# Mutating a minibinder against a DUF3313 protein

The target is a DUF3313 domain-containing protein, shown here as what may be just one of its domains.

Target sequence: MRFSLSVPVLTLALLAAGCTSHVADKQQYSGFLGDYSQLQPEKSPSGKPTLRWVSPDYRDADYRGVVYTPVVYYPVPRPNARVSQQTLDEVRSYTDSQLKRAISERKPLVTQKGPQTLVVKTAITAVSAENKGMQFYEVVPVAAVVASTMAATGHRTQESALFLEVEAVDGQTGKPLIKVVRKAFGKPLPNSSTPITLNDLRPAIDEMVRDVVAFSTP

Starting binder, 64 residues: QLSVAEFAHRFLRDFLKENPDADPEEAFEEFKEYMRKNSGFAADEDGDEYLDMIFFIFFRLLRQ

Co-folded model of the target and the binder:
Amino acid sequence: MRFSLSVPVLTLALLAAGCTSHVADKQQYSGFLGDYSQLQPEKSPSGKPTLRWVSPDYRDADYRGVVYTPVVYYPVPRPNARVSQQTLDEVRSYTDSQLKRAISERKPLVTQKGPQTLVVKTAITAVSAENKGMQFYEVVPVAAVVASTMAATGHRTQESALFLEVEAVDGQTGKPLIKVVRKAFGKPLPNSSTPITLNDLRPAIDEMVRDVVAFSTP
Amino acid sequence: QLSVAEFAHRFLRDFLKENPDADPEEAFEEFKEYMRKNSGFAADEDGDEYLDMIFFIFFRLLRQ
Repeated sequence: MRFSLSVPVLTLALLAAGCTSHVADKQQYSGFLGDYSQLQPEKSPSGKPTLRWVSPDYRDADYRGVVYTPVVYYPVPRPNARVSQQTLDEVRSYTDSQLKRAISERKPLVTQKGPQTLVVKTAITAVSAENKGMQFYEVVPVAAVVASTMAATGHRTQESALFLEVEAVDGQTGKPLIKVVRKAFGKPLPNSSTPITLNDLRPAIDEMVRDVVAFSTP
Repeated sequence: QLSVAEFAHRFLRDFLKENPDADPEEAFEEFKEYMRKNSGFAADEDGDEYLDMIFFIFFRLLRQ
């Protein structure tokens, strides 16, 4: 497939020269975070690839409490043969309880936003099954659903996966301070028709939760 | 200077405009080639995992 786009990709970040100023598109993003342009590749505390941004103005010691908001799916999920509504409910509930506990180990949970509080907002943005060694997605409108179009290939090992997006904002001003996007893999799946369960995703959830406990900023 | 996310968003926007019915796997392979050439990502497991997350974000946003 050939692109008609002659975006000169290289050095031409010509974009950097001025074309980018024509395309101040930061408000084009309609995802959970609203603005993904600041995210950078980073390693999580467990050494896993993560996309994150921490405001240069953020100082952990300035914040004494967290207003924790329940984990949501974003966008609203649609169950299918691979991921039932029961699995979606169980995954959300487990992720929520584990993440809330992990955050409380770092800072006290408080019920009202205000000075020196962080408001933490979290979304599960996909639950997927991927062929091992290949990265492959079926996305929206069924954002919590992934199906391999290779379902008939029952010989390929798949891995369950979970995508998570987290934002922390200043509880007084609403200013974004921290954004994290990551993917973590769960247990192998025996074939492309086996329904995904919470037990399959538990290792992914636990990994992400451990990384929250160990999260640090300069 | 243009962020990695802005490179990715613009590339995928333009790619999907030209190829509105693109298979996600094909789109991902074209995206990886572009990013490796133009944004310095290594062709290794770590580089591919970063590109996977970036691709997922913008492919999803653009196909809504």

The target's site combines strands with neighbouring loops and helices. It offers nonpolar surface at P49, L51 and F163, and charges at K43, E165 and K183. The binder meets it mainly with its third helix.

All structures and outcomes here, however plausible, are computed rather than measured. Each mutant is made from the baseline, the best design so far, and compared with it. "Position" always refers to the binder, while names such as K183 refer to the target.

## Mutant 1

Problem: The mutations are H to F at position 9 and D to S at position 52. The histidine, in helix 1, touches Q28 and Y29. The aspartate, in helix 3, forms a salt bridge with K183, hydrogen-bonds to Y137 and lies near E130. True or false: these mutations would boost affinity.

Solution: True, predicted affinity goes up, and this becomes the baseline. In a shifted pose, phenylalanine rests on Y29, while serine touches Q135 and hydrogen-bonds to K183. Removing a negative charge near E130 may relieve repulsion, though neither mutation is tested alone.

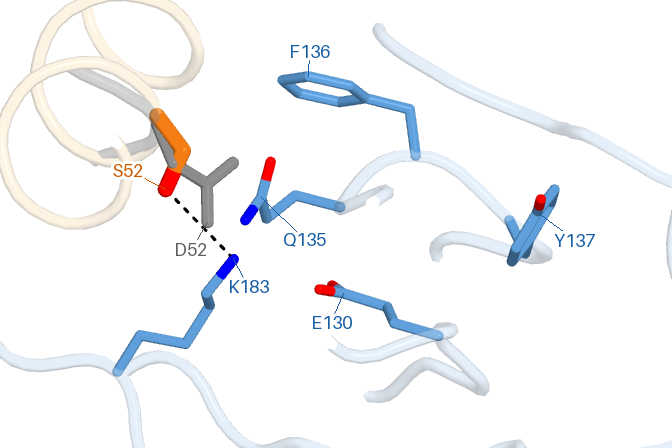
D (gray) to S (orange) at position 52, with target E130, Q135, Y137 and K183 in blue. Each close-up shows one of several predicted models, with close polar atoms joined by dashes; the description keeps to bonds found in a majority of the models.

## Mutant 2

Problem: This mutant has A to G at position 5, E to D at position 49 and R to L at position 60. Alanine touches S37, and glutamate P49 and F185. Arginine contacts V142 and pairs with E165. Is binding tightened or loosened?

Solution: Greatly loosened, by the look of the prediction, so the baseline stays. Glycine and aspartate only graze the target, and leucine finds no lasting partner. Losing both a salt bridge and packing probably contributes.

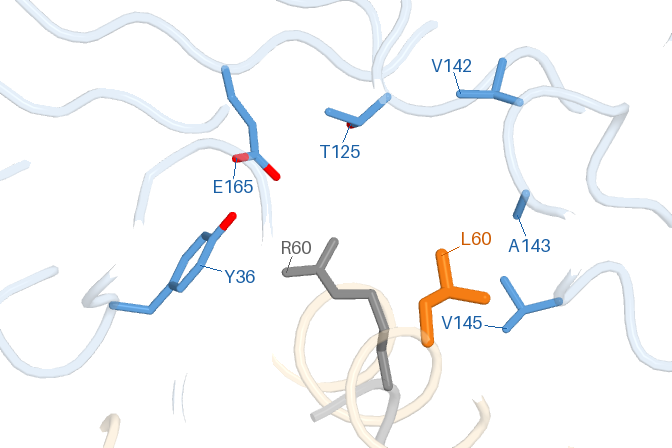
R to L at position 60, with target V142 and E165.

## Mutant 3

Problem: Helix 3 takes E to L at position 49, F to Y at position 56 and L to N at position 62. Glutamate touches P49 and F185, and phenylalanine A126, V139, V145 and F163. Position 62 has no regular partner. How does affinity change?

Solution: It is predicted to rise, and all three mutations carry forward. The new leucine lies against P49, K183 and F185, and its backbone hydrogen-bonds to Q135. Tyrosine keeps A126 and F163 and hydrogen-bonds to the T125 backbone, while asparagine stays free. Better nonpolar packing and a well-placed hydroxyl may both help.

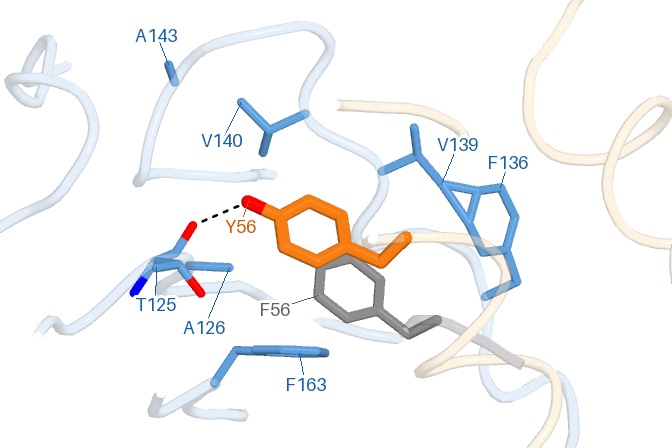
F to Y at position 56, with target T125, A126 and F163.

## Mutant 4

Problem: The only mutation is A to V at position 5, where alanine touches S37 from helix 1. True or false: this would boost affinity.

Solution: True, computed affinity goes up, and valine joins the baseline. It keeps S37 and reaches L39. The binder resettles, with positions 3 and 6 engaging S37 and position 4 meeting P41, though contacts with Q28 and Y29 lapse. The two extra methyl groups plausibly seat this end of the helix better.

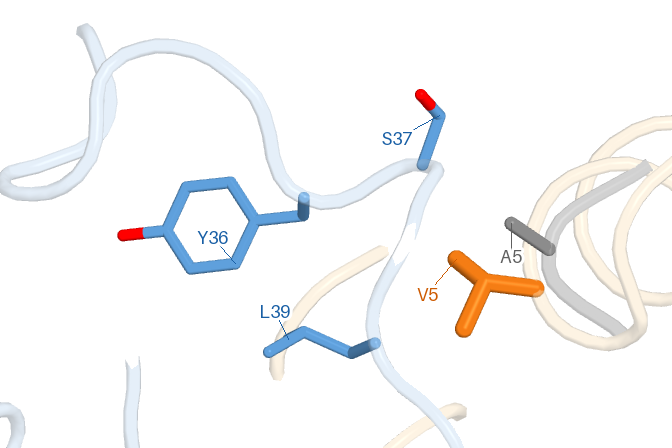
A to V at position 5, with target S37 and L39 and the old binder overlaid on the new pose.

## Mutant 5

Problem: The mutations are Q to S at position 1, S to T at position 3 and F to M at position 59. Only position 3 consistently engages the target, through a hydrogen bond to the S37 backbone. Is binding tightened or loosened?

Solution: Tightened, according to the prediction, making this the baseline. Threonine preserves the bond and also nestles against S37, while the other two remain unengaged. Its added methyl may help, but the pose moves and the credit cannot be divided.

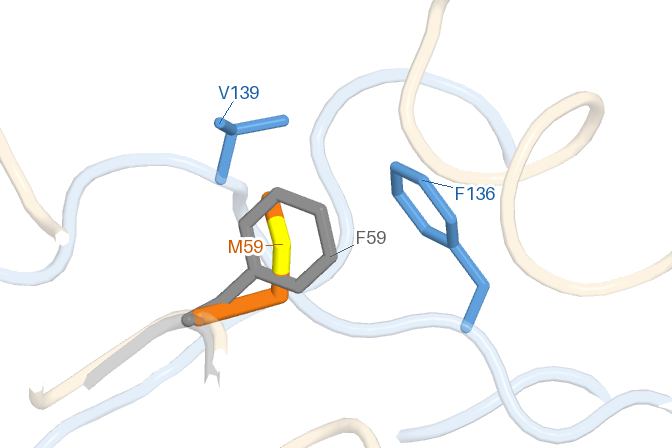
F to M at position 59, with target F136 and V139.

## Mutant 6

Problem: Consider Y to L at position 50, Y to V at position 56 and R to H at position 60. The tyrosines pack against the target and hydrogen-bond to the backbones of E42 and T125, respectively. Arginine bonds to Y36, T125 and E165. How does affinity change?

Solution: It is predicted to fall sharply, and the baseline stands. Leucine touches P41, P49, T50 and L51, valine F136 and F163, and histidine V142. The polar bonds at all three positions vanish, and packing apparently cannot replace them.

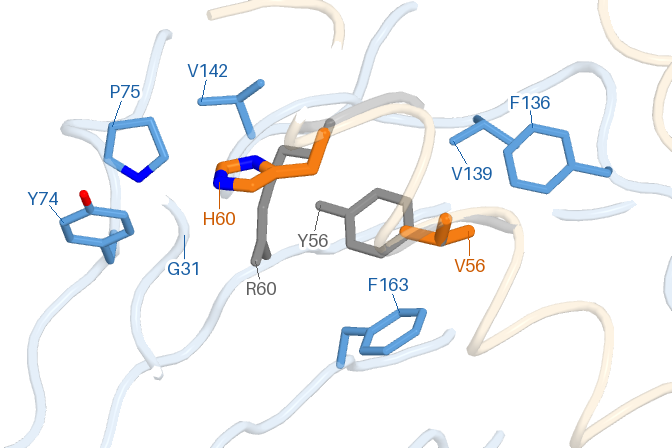
R to H at position 60 and Y to V at position 56, overlaid on the new pose with target F136, V142 and F163.

## Mutant 7

Problem: This mutant pairs D to Y at position 46 with L to M at position 49. Aspartate bridges to K43 and touches P49; leucine contacts P49, K183 and F185. True or false: the pair would boost affinity.

Solution: False; predicted affinity stays about level, and neither is kept. Methionine has leucine's partners. Tyrosine lies against K48 and P49 and hydrogen-bonds to the G47 backbone, perhaps offsetting the lost salt bridge.

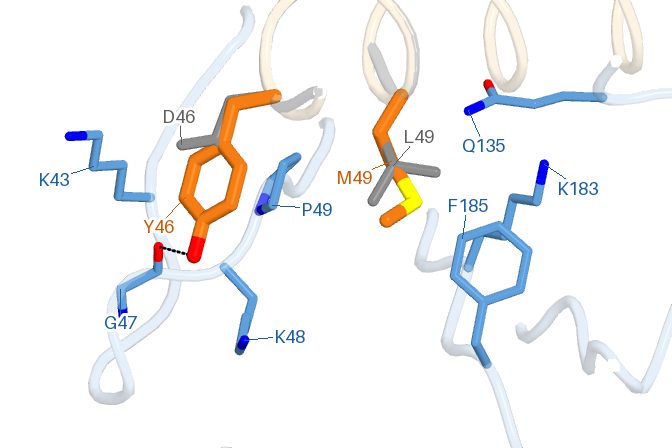
D to Y at position 46 and L to M at position 49, overlaid on the new pose with target K43, P49 and F185.

## Mutant 8

Problem: The mutations are E to Q at position 6, which touches S37, and F to I at position 28, which touches Q135 from helix 2. Is binding tightened or loosened?

Solution: Seemingly neither in the prediction, so the baseline remains. Glutamine still meets S37, while isoleucine loses hold of the target. Neither the charge nor the ring appears essential.

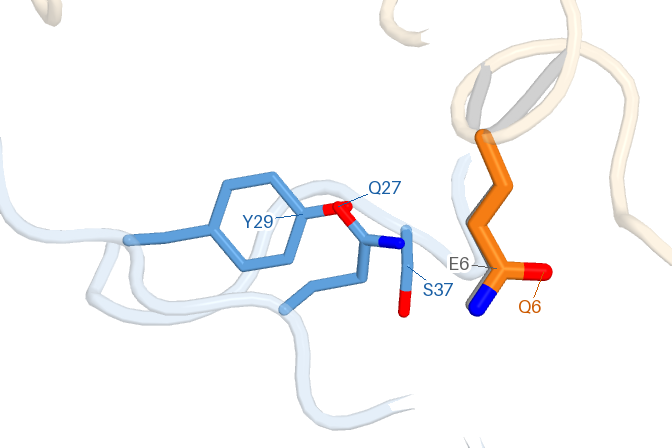
E to Q at position 6, overlaid on the new pose with target Q27, Y29 and S37.

## Mutant 9

Problem: Take I to R at position 57, R to I at position 63 and Q to M at position 64. Position 57 sits against Y36 and F163. In the tail, both old residues hydrogen-bond to Y29, and arginine also engages V140 and P141. How does affinity change?

Solution: Modelled affinity drops, and the mutant is set aside. The new arginine keeps Y36 and pairs with E165, but position 60 loses its hydrogen bonds and both tail residues let go. Two arginines may compete around E165, although the tail could also explain the drop.

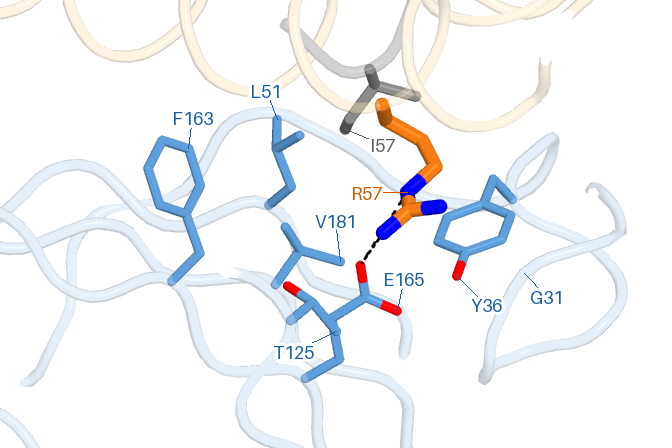
I to R at position 57, with target Y36, F163 and E165.

## Mutant 10

Problem: The mutations are L to G at position 61, which leans on Y36, and Q to K at position 64, whose backbone hydrogen-bonds to Y29. True or false: they would boost affinity.

Solution: False; computed affinity is roughly level, and the baseline holds. Glycine skims S30, and lysine has no stable partner. As the binder shifts, positions 9 and 58 pick up Y29, possibly compensating.

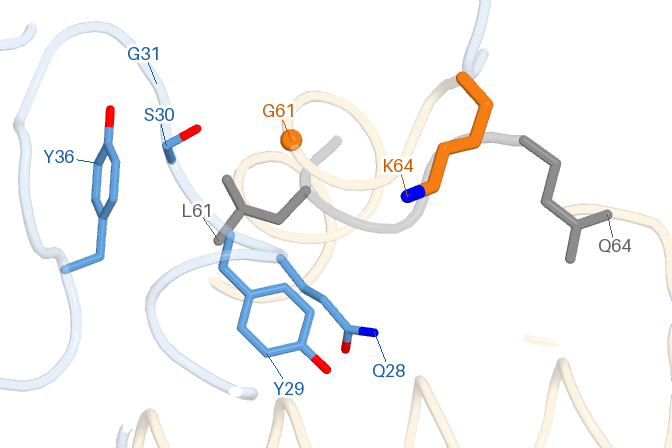
L to G at position 61 and Q to K at position 64, with target Y29, S30 and Y36.

## Mutant 11

Problem: This mutant has D to F at position 46, Y to N at position 50 and M to Y at position 59. Aspartate pairs with K43. The old tyrosine covers P41, E42 and P49 and bonds to the E42 backbone, while methionine is unengaged. Is binding tightened or loosened?

Solution: Much loosened, as modelled, so nothing carries forward. Phenylalanine touches K43, K48 and P49, asparagine keeps only P41 and P49, and position 59 stays free. Since mutant 7 tolerates a ring at position 46, suspicion falls on position 50, without proof.

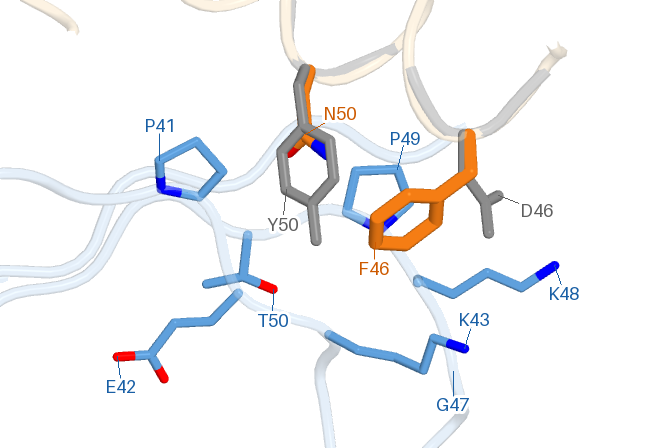
Y to N at position 50 and D to F at position 46, overlaid on the new pose with target E42, K43 and P49.

## Mutant 12

Problem: Consider E to D at position 25 and M to A at position 53. Glutamate merely brushes F136 and M150. Methionine, midway along helix 3, nestles among P49, T50, L51, F163, R182 and K183. How does affinity change?

Solution: Predicted affinity falls steeply, leaving the baseline in place. Aspartate still brushes F136, but alanine reaches only F163. Emptying the space methionine fills is the likelier cause.

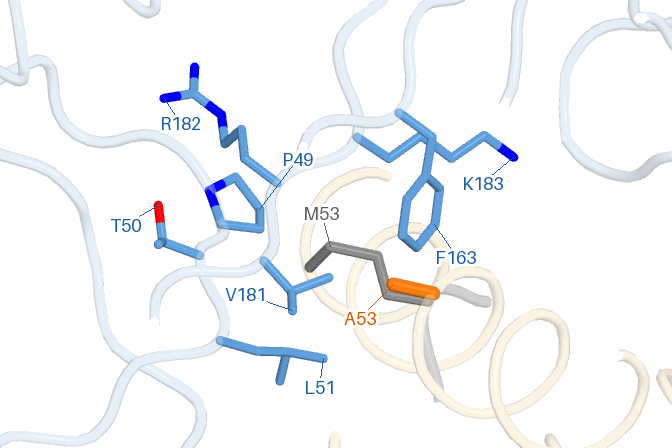
M to A at position 53, with target P49, L51, F163 and K183.

## Mutant 13

Problem: Here M to W at position 53 accompanies R to H at position 60. Methionine occupies the pocket by L51 and F163, and arginine bonds to Y36, T125 and E165. True or false: these mutations would boost affinity.

Solution: False; predicted affinity goes far down, and both are dropped. No reliable bound arrangement emerges, so contacts cannot explain the result. Tryptophan may be too bulky, and histidine, shorter and mostly neutral, may be a poor substitute for arginine.

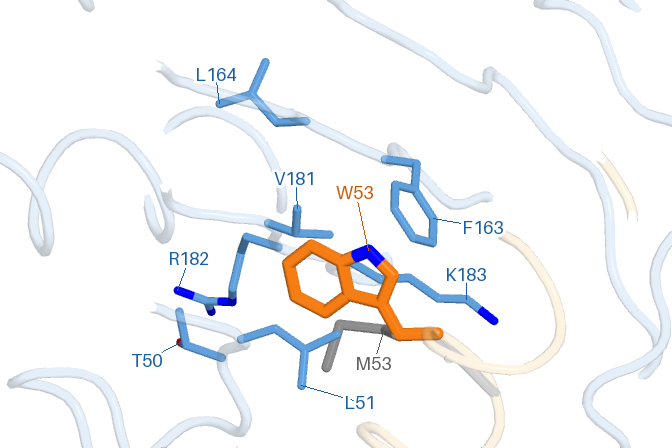
M to W at position 53, overlaid on the baseline's pose with target L51, F163 and K183.

## Mutant 14

Problem: The mutations are Y to M at position 50, R to F at position 63 and Q to F at position 64. Tyrosine hydrogen-bonds to E42, arginine to Y29 and V140, and glutamine's backbone to Y29. Is binding tightened or loosened?

Solution: Loosened, the prediction suggests, and the baseline is retained. Methionine contacts P41, P49, T50 and L51, while the phenylalanines manage only a faint touch on P141 from position 64. These side chains cannot replace the lost hydrogen bonds, which may explain the decline.

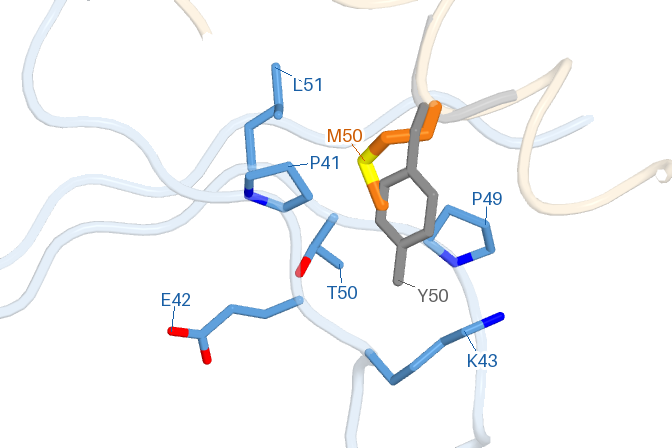
Y to M at position 50, with target P41, E42 and P49.

## Mutant 15

Problem: Take E to D at position 6, D to E at position 46 and R to Y at position 60. The first touches S37, the second K43 and P49, and the third Y36, T125 and E165. How does affinity change?

Solution: It is expected to fall, so the baseline stays. The swapped acids keep S37 and the K43 salt bridge, while tyrosine settles against Y74 and P75. Losing arginine's polar network is probably the main cost.

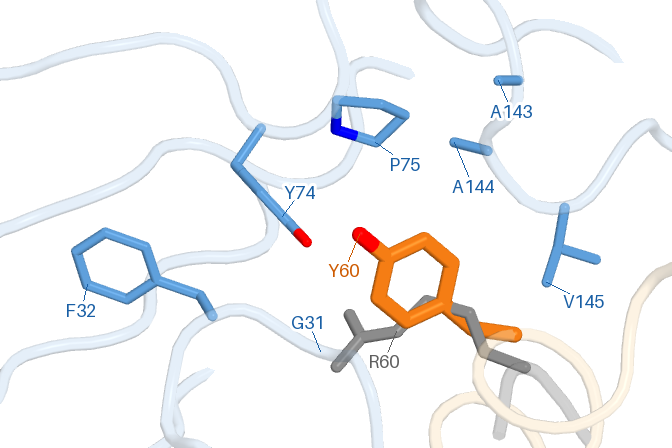
R to Y at position 60, with target Y74 and P75.

## Mutant 16

Problem: This mutant has F to Y at position 41, S to K at position 52 and L to I at position 61. Phenylalanine touches P41 from a loop, serine grazes K183, and leucine meets Y36. True or false: the set would boost affinity.

Solution: False; computed affinity drops heavily, and none is kept. Tyrosine scarcely reaches P41, lysine lies on F136, and isoleucine contacts S30 and Y36. Positions 49 and 53 both lose K183, hinting that the added positive charge repels that target lysine, though no mutant tests this alone.

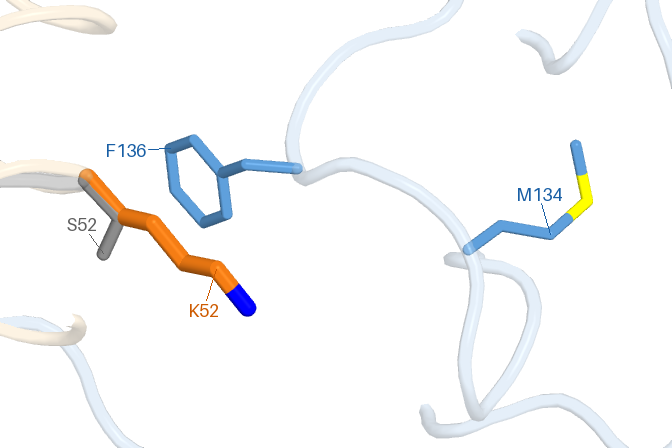
S to K at position 52, overlaid on the new pose with target M134 and F136.

## Mutant 17

Problem: A proline in the binder's second helix rests against F136. With P to E at position 24, is binding tightened or loosened?

Solution: Seemingly neither, as modelled, and the baseline continues. Glutamate also touches F136, and position 56 gains V139. The F136 contact apparently does not require proline's ring.

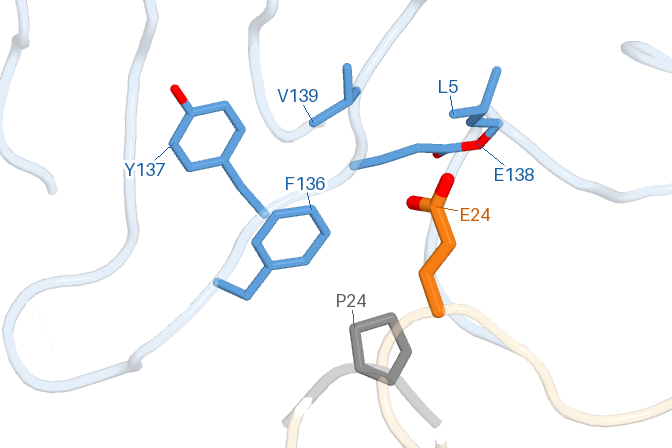
P to E at position 24, with target F136 and V139.

## Mutant 18

Problem: The mutation is P to D at position 24, again replacing the proline beside F136. How does it change affinity?

Solution: It probably leaves predicted affinity unchanged, so proline stays. Aspartate keeps F136, while position 56 gains V139 and position 61 gains Y29. With both acids accepted, this position looks tolerant.

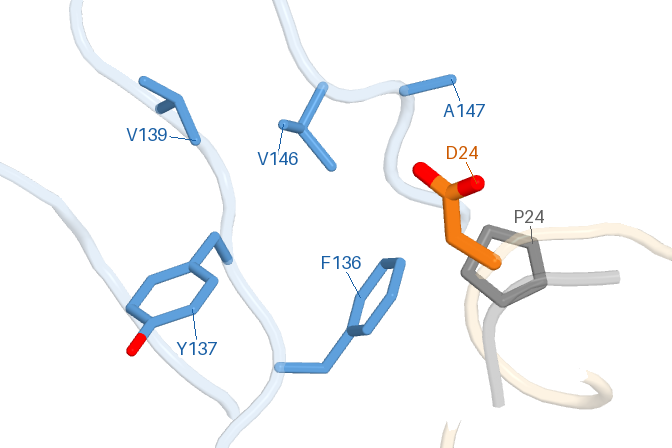
P to D at position 24, with target F136, Y137 and V139.

## What this target wants

The best design is mutant 5, which also carries the mutations of mutants 1, 3 and 4. It is predicted to bind far better than the starting binder, with a confidently modelled interface.

Final binder: SLTVVEFAFRFLRDFLKENPDADPEEAFEEFKEYMRKNSGFAADEDGDLYLSMIFYIFMRLNRQ

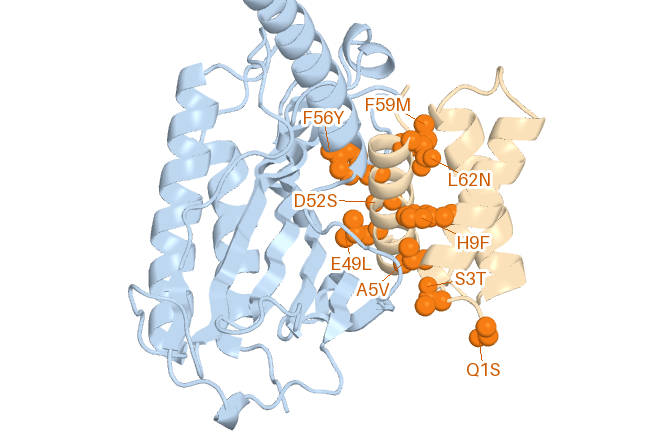
The final complex, with the target pale blue, the binder pale orange and side chains that differ from the start as orange spheres.

The predictions favor an interface carried by helix 3, although grouped mutations make most single-position preferences inferences. Its nonpolar centre suits a long, flexible methionine at position 53, supported by leucine or methionine at position 49 and isoleucine at position 57. Around it, tyrosines at positions 50 and 56 both pack and hydrogen-bond to the target backbone, and arginine at position 60 pairs with E165. A small, neutral serine suits position 52. Near the binder's N terminus, valine is favored at position 5 against L39, and threonine fits position 3.

Positions 6, 24, 28, 46, 61 and 64 accept at least some substitutions. The predictions argue against much smaller or bulkier residues at position 53, a charge at position 52, and replacements that give up the polar bonds of positions 50, 56 and 60, and possibly 63.